# Fitting an antibody to a heavy-metal-associated domain

How does an antibody cover a surface where acidic side chains lie right beside nonpolar ones? Burying a nonpolar group is usually favorable, but a carboxylate stripped of water needs a new partner. This site on a heavy-metal-associated domain-containing protein from Natrinema presents both, across a helix, a neighboring strand and their loops.

The target sequence is: MDEYTIEVPAMTCEGCEIVITGAVSVLSGVGKVDADAANGRVTIYGDPSAEPRVREAIEKAGYDVLE

The starting antibody Fv is: VH: EVQLVESGGGLVQPGGSLRLSCAASGFTFSDYRMNWVRQAPGKGLEWVGEIKKTAHGDFTHYAESVKGRFTISRDDSKNSLYLQMNSLKTEDTAVYYCARGERSYYDGDNRRADDAPWGQGTTVTVSS VL: DIVMTQTPLSLSVTPGQPASISCKSSQSLYVGGGLNMLNWVLQKPGQSPQRLIYEVSKRDSGVPDRFSGSGSGTDFTLKISRVEAEDVGVYYCMQISNGRTFGQGTKLEIK

Numbering runs sequentially along each chain. Every verdict on binding here rests on scoring the interfaces of predicted structures, with nothing measured. Each candidate is built from and compared with the best design so far, called the reference.

## The loops facing the strand and helix

What happens if we change heavy-chain His56 to Lys and Tyr106 to Asn? His56, in CDR-H2, hydrogen-bonds to target Asp34 and Asp36, while Tyr106, in CDR-H3, lies against target Thr21 and Gly22 and hydrogen-bonds to the helix backbone. The candidate scores below the reference. No reliable pose emerges, so the loss of two fitted rings is only a possible explanation.

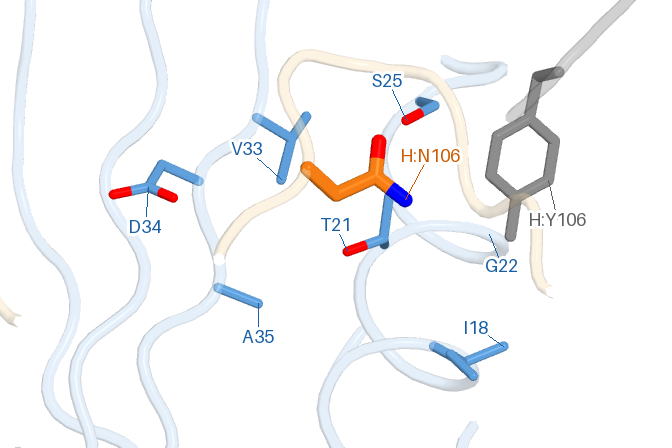
Heavy-chain Tyr106 to Asn is overlaid on the reference pose near target Ile18, Thr21 and Gly22, with the old side chain gray, the new orange and target residues blue. Dashes in these pictures mark polar contacts in a single prediction; the text goes by what most predictions agree on, which may be fewer bonds.

How about light-chain Leu35 to Pro with Arg100 to Gln? Leu35, in CDR-L1, rests on target Val19, and Arg100, in CDR-L3, forms a salt bridge with target Glu14. The pair is predicted to diminish binding. The new contacts are uncertain, but glutamine lacks the positive charge and proline may distort its loop.

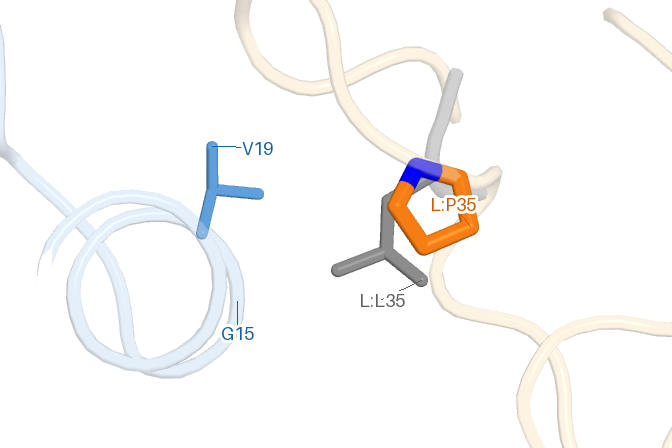
Light-chain Leu35 to Pro is overlaid on the reference pose beside target Gly15 and Val19.

What follows from heavy-chain Lys53 to His and Glu102 to Gly? Lys53 pairs with target Asp34, while Glu102 lies against target Glu14 and makes a backbone hydrogen bond to it. Predicted affinity holds about level. Those contacts largely disappear, but the pose shifts and heavy-chain Tyr105 meets target Lys32 and Asp34, which may compensate.

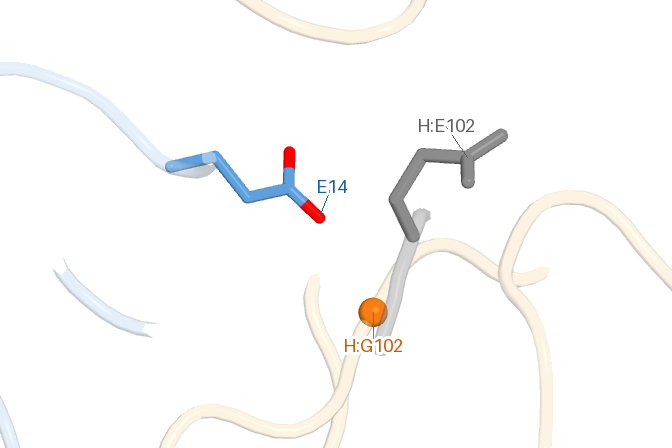
Heavy-chain Glu102 to Gly is shown beside target Glu14.

Where do heavy-chain Arg33 to Lys and light-chain Leu35 to Asn lead? Arg33, in CDR-H1, touches target Glu14 and forms a salt bridge with Glu17, and Leu35 covers target Val19. This candidate scores about even with the reference. Both new residues keep those contacts, which probably explains the tolerance, although CDR-H3 loses some packing on the helix.

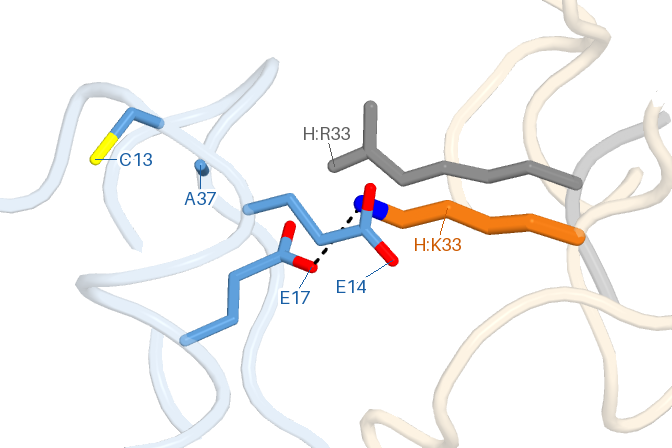
Heavy-chain Arg33 to Lys appears with target Glu14 and Glu17.

What would you expect of heavy-chain His56 to Tyr with light-chain Leu35 to Met? The histidine spans target Asp34 and Asp36, and the leucine meets target Val19. Together the substitutions are predicted to destabilize the complex. The pose is unresolved, though tyrosine may be too long to reproduce histidine's hydrogen bonds.

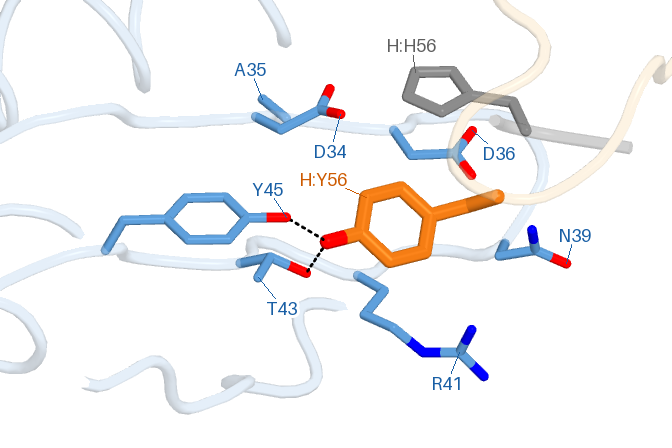
Heavy-chain His56 to Tyr is shown near target Asp34, Asp36 and Asn39.

What if we change heavy-chain Tyr106 to Pro and light-chain Val31 to Pro? Tyr106 lies along the helix, while Val31 touches target Cys13 and Gly15 and hydrogen-bonds through its backbone to target Tyr63. Predicted affinity falls, with no dependable placement of the antibody. Proline has neither a hydroxyl nor a backbone NH, and its rigidity could reshape either loop.

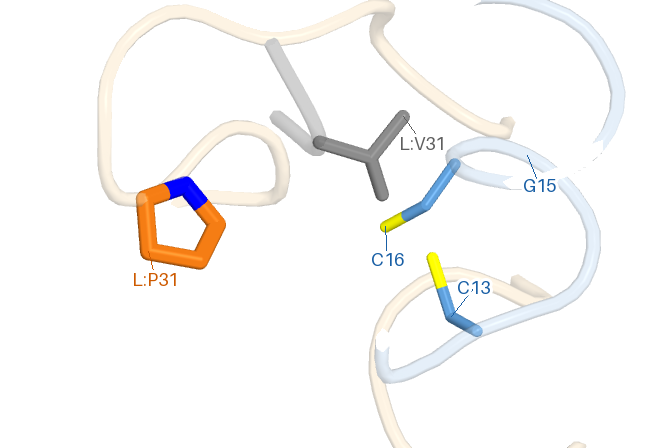
Light-chain Val31 to Pro is overlaid on the reference pose near target Cys13, Gly15 and Cys16.

## CDR-H2 and the rim of the site

How do heavy-chain Phe59 to Leu and Asp109 to Tyr fare? Phe59 sits against target Ala38, and Asp109 only grazes target Val26. Predicted binding is essentially unchanged. Leucine still covers Ala38, suggesting that a smaller nonpolar group suffices, while Tyr109 finds no lasting partner and nearby CDR-H3 contacts rearrange.

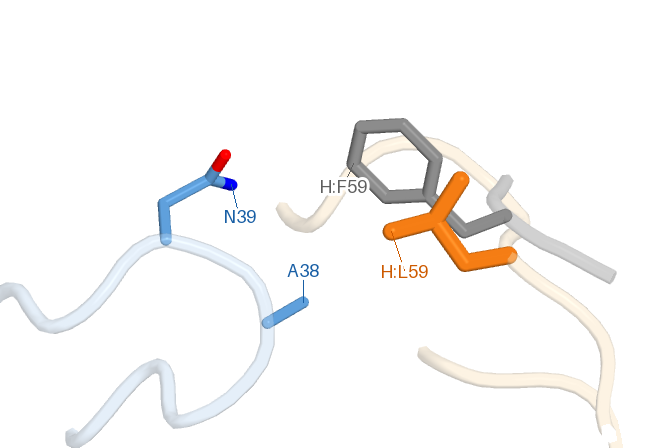
Heavy-chain Phe59 to Leu appears beside target Ala38 and Asn39.

What about heavy-chain Lys53 to Thr with Glu102 to Ile? Again, the original residues contact target Asp34 and Glu14, respectively. This combination is expected to hurt, and it yields no trustworthy pose. Losing the Lys53 salt bridge seems an incomplete explanation, since the histidine and glycine candidate also loses it at no evident cost.

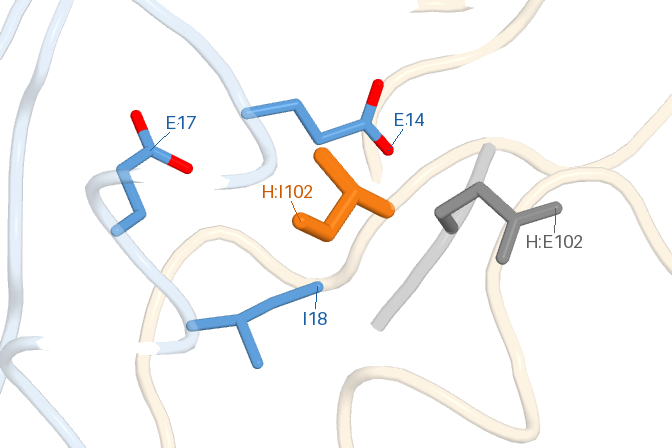
Heavy-chain Glu102 to Ile is overlaid on the reference pose near target Glu14, Glu17 and Ile18.

What comes of heavy-chain His56 to Arg and light-chain Gly33 to His? His56 engages the two target aspartates, and Gly33 brushes target Val19 and Ala61. The candidate scores below the reference, its geometry uncertain. Lysine, tyrosine and arginine at position 56 all accompany predicted losses, suggesting that histidine's compact shape matters, although none is tested alone.

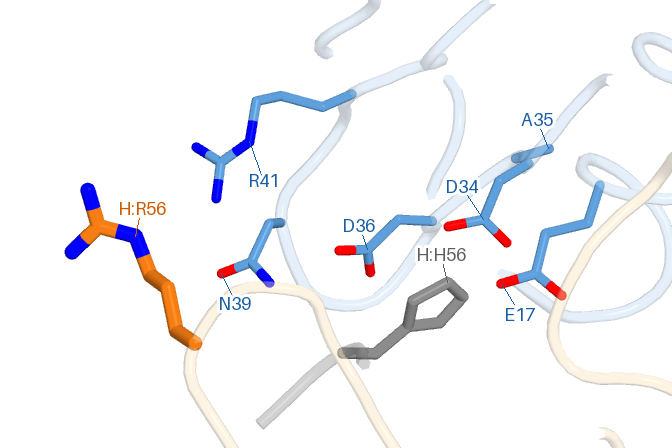
Heavy-chain His56 to Arg is overlaid on the reference pose by target Asp34, Asp36 and Asn39.

And heavy-chain Lys52 to Thr with Arg103 to Tyr? Lys52 leans on target Ala38, whereas Arg103 has no consistent target contact. The pair is predicted to boost binding, and it replaces the starting design as the reference. Thr52 only skims Ala38 and Tyr103 has no steady partner, so the contacts do not explain the gain.

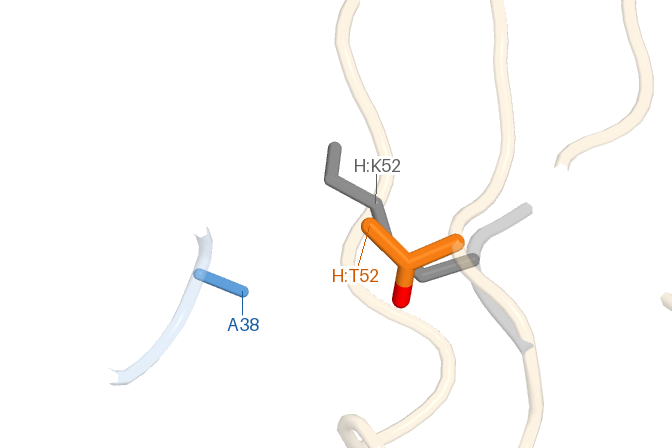
Heavy-chain Lys52 to Thr is shown next to target Ala38.

## CDR-H3 and CDR-L1 along the helix

What do heavy-chain Ser104 to Pro and light-chain Gly33 to Leu do? In this reference, Ser104 makes no stable target contact, and Gly33 shares a backbone hydrogen bond with target Ala61. Predicted affinity rises sharply, and both substitutions enter the reference. Leu33 trades that bond for packing against target Val19 and Ala61, plausibly burying a nonpolar patch. Pro104 has no steady contact here but may stiffen CDR-H3, so the credit cannot be divided.

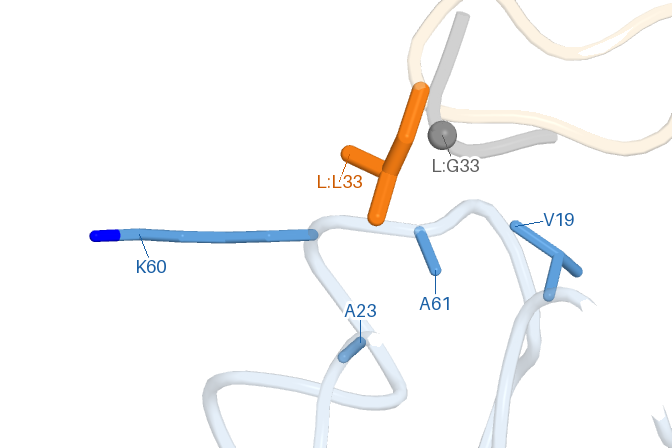
Light-chain Gly33 to Leu appears among target Val19, Ala23, Lys60 and Ala61.

How does the complex respond to heavy-chain Arg33 to Ser and Tyr106 to His? Arg33 touches target Glu14 and pairs with Glu17, while Tyr106 now just reaches target Ser25. The substitutions are predicted to diminish binding. In a shifted pose, Ser33 hydrogen-bonds to Glu14, His106 makes only glancing contacts, and heavy-chain Lys53 leaves target Asp34 for Glu17. Given the tolerance for lysine, position 33 may need a positive charge.

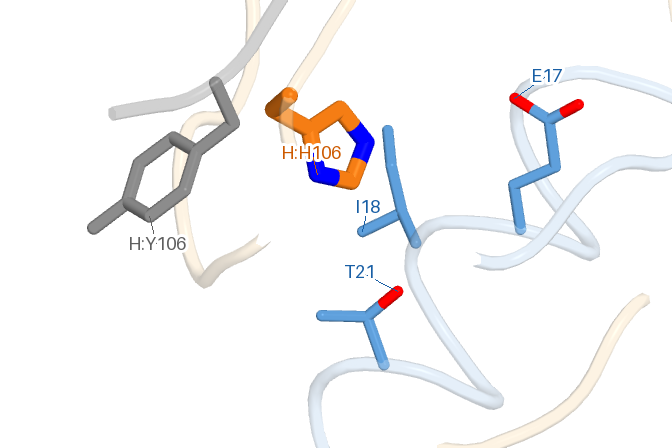
Heavy-chain Tyr106 to His is shown near target Glu17, Ile18 and Thr21, with the old binder laid onto the new pose.

## Around target Glu14 and its neighbors

What is the effect of heavy-chain Glu50 to Tyr with light-chain Asn98 to Asp? Glu50 sits near the like charge of target Glu14, and Asn98 rests on target Cys13. The candidate scores level with the reference and is set aside. Asp98 keeps its contact, and Tyr50 makes no lasting one. Removing one negative charge while adding another nearby may amount to an even trade.

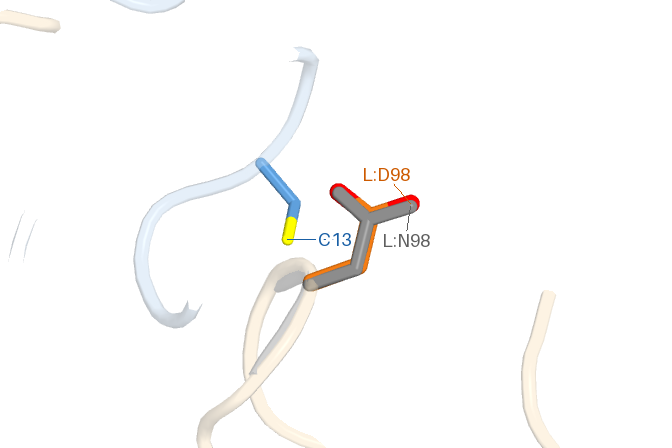
Light-chain Asn98 to Asp appears beside target Cys13.

Where would you place heavy-chain Glu102 to Asp with light-chain Gly32 to Leu? Glu102 now only brushes target Glu14, as Gly32 does target Val19 and Ala61. Predicted affinity falls steeply. Asp102 puts its charge close to Glu14, and although Leu32 packs against target Ala61, Gly62 and Tyr63, light-chain Val31 loses its backbone hydrogen bond to Tyr63. Repulsion, a disturbed CDR-L1 or both could be responsible.

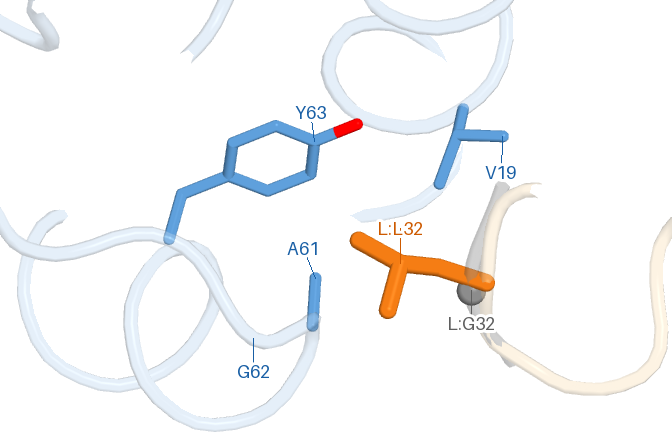
Light-chain Gly32 to Leu is shown with target Val19, Ala61, Gly62 and Tyr63.

What of heavy-chain Gly101 to Ser and light-chain Ile96 to Val? Both original residues lightly touch target Glu14, and Ile96 also grazes target Gly15. The pair is predicted to stabilize the complex and becomes the reference. The new residues' own contacts stay faint, with Val96 also reaching target Ile18, but heavy-chain Tyr103 gains a hydrogen bond to target Glu17. The benefit may therefore be indirect, through the way the loops settle.

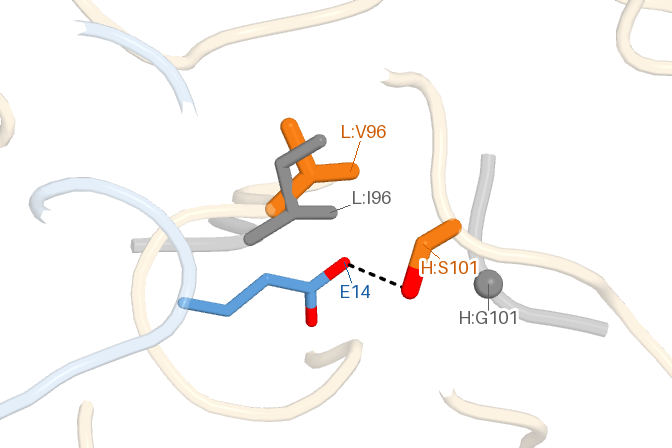
Light-chain Ile96 to Val and heavy-chain Gly101 to Ser appear with target Glu14.

What happens with heavy-chain Glu50 to Asp and Ser101 to Lys? Glu50 still lies near target Glu14, which Ser101 skims. The combination is expected to hurt. Lys101 and heavy-chain Arg33 both gain salt bridges to Glu14, yet Asp50 keeps a like charge nearby and heavy-chain Tyr103 loses its bond to target Glu17. Accommodating a long, charged side chain here may cost more than the ion pairs return.

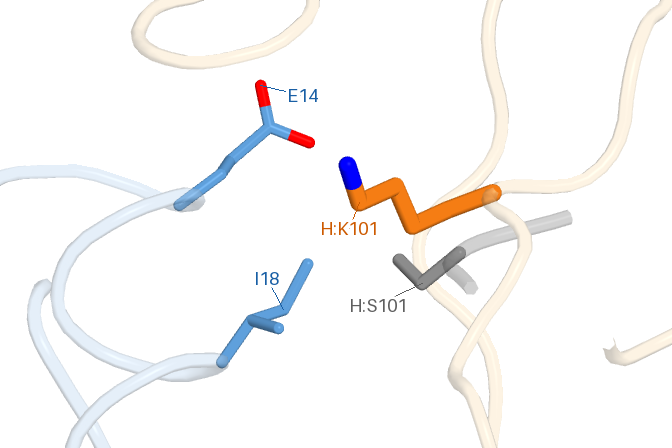
Heavy-chain Ser101 to Lys is shown near target Glu14 and Ile18.

How do heavy-chain Lys53 to Asp and Tyr106 to Thr compare? Lys53 pairs with target Asp34, and Tyr106 now covers target Gly22 and Val26. This candidate scores far below the reference. The pose shifts, Asp53 has no steady partner, Thr106 merely grazes target Val33, and heavy-chain His56 loses packing on Asp34 and its backbone bond to target Asn39. Reversing a charge beside an acidic strand and removing a ring may both contribute.

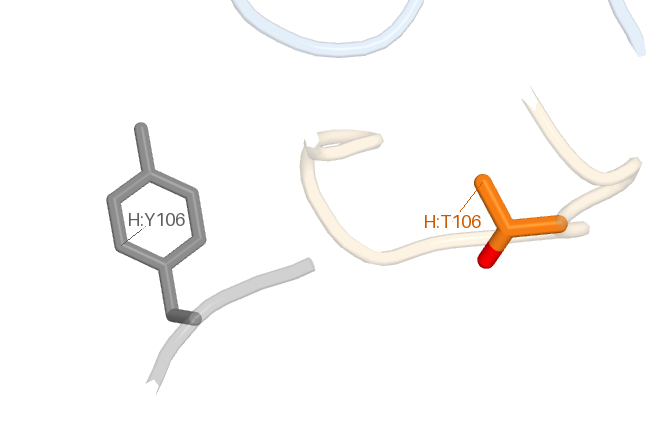
Heavy-chain Tyr106 to Thr is shown with the old binder laid onto the new pose.

## The whole interface

The best design of the series scores far above the start and has a confidently predicted interface. It carries heavy-chain Lys52 to Thr, Gly101 to Ser, Arg103 to Tyr and Ser104 to Pro, plus light-chain Gly33 to Leu and Ile96 to Val.

Its sequence is: VH: EVQLVESGGGLVQPGGSLRLSCAASGFTFSDYRMNWVRQAPGKGLEWVGEITKTAHGDFTHYAESVKGRFTISRDDSKNSLYLQMNSLKTEDTAVYYCARSEYPYYDGDNRRADDAPWGQGTTVTVSS VL: DIVMTQTPLSLSVTPGQPASISCKSSQSLYVGLGLNMLNWVLQKPGQSPQRLIYEVSKRDSGVPDRFSGSGSGTDFTLKISRVEAEDVGVYYCMQVSNGRTFGQGTKLEIK

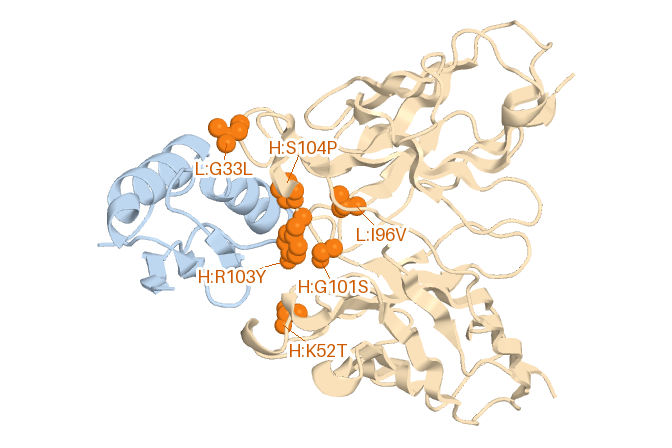
The final complex shows the target in pale blue and the binder in pale orange, with side chains that differ from the start as orange spheres.

So what does this target want? The predictions favor positive partners for its acids: light-chain Arg100 for target Glu14, heavy-chain Arg33 or a lysine for target Glu17, and heavy-chain Lys53 for target Asp34. They also favor a compact histidine at heavy-chain position 56, hydrogen-bonding to target Asp34 and Asp36.

Along the helix, they favor nonpolar cover. Light-chain Val31, Leu33 and Leu35 gather around target Val19, heavy-chain Tyr103 and Pro104 meet target Ile18 in the final model, and heavy-chain Tyr106 lies over target Gly22 and Val26.

Because the substitutions come in pairs, the cautions are inferences. In the heavy chain, the predictions argue against aspartate at 53 or 102, lysine at 101 and smaller replacements for Tyr106. In the light chain, they argue against proline at 31 or 35 and bulk at 32. An added contact is expected to help only if the surrounding loops can accommodate it.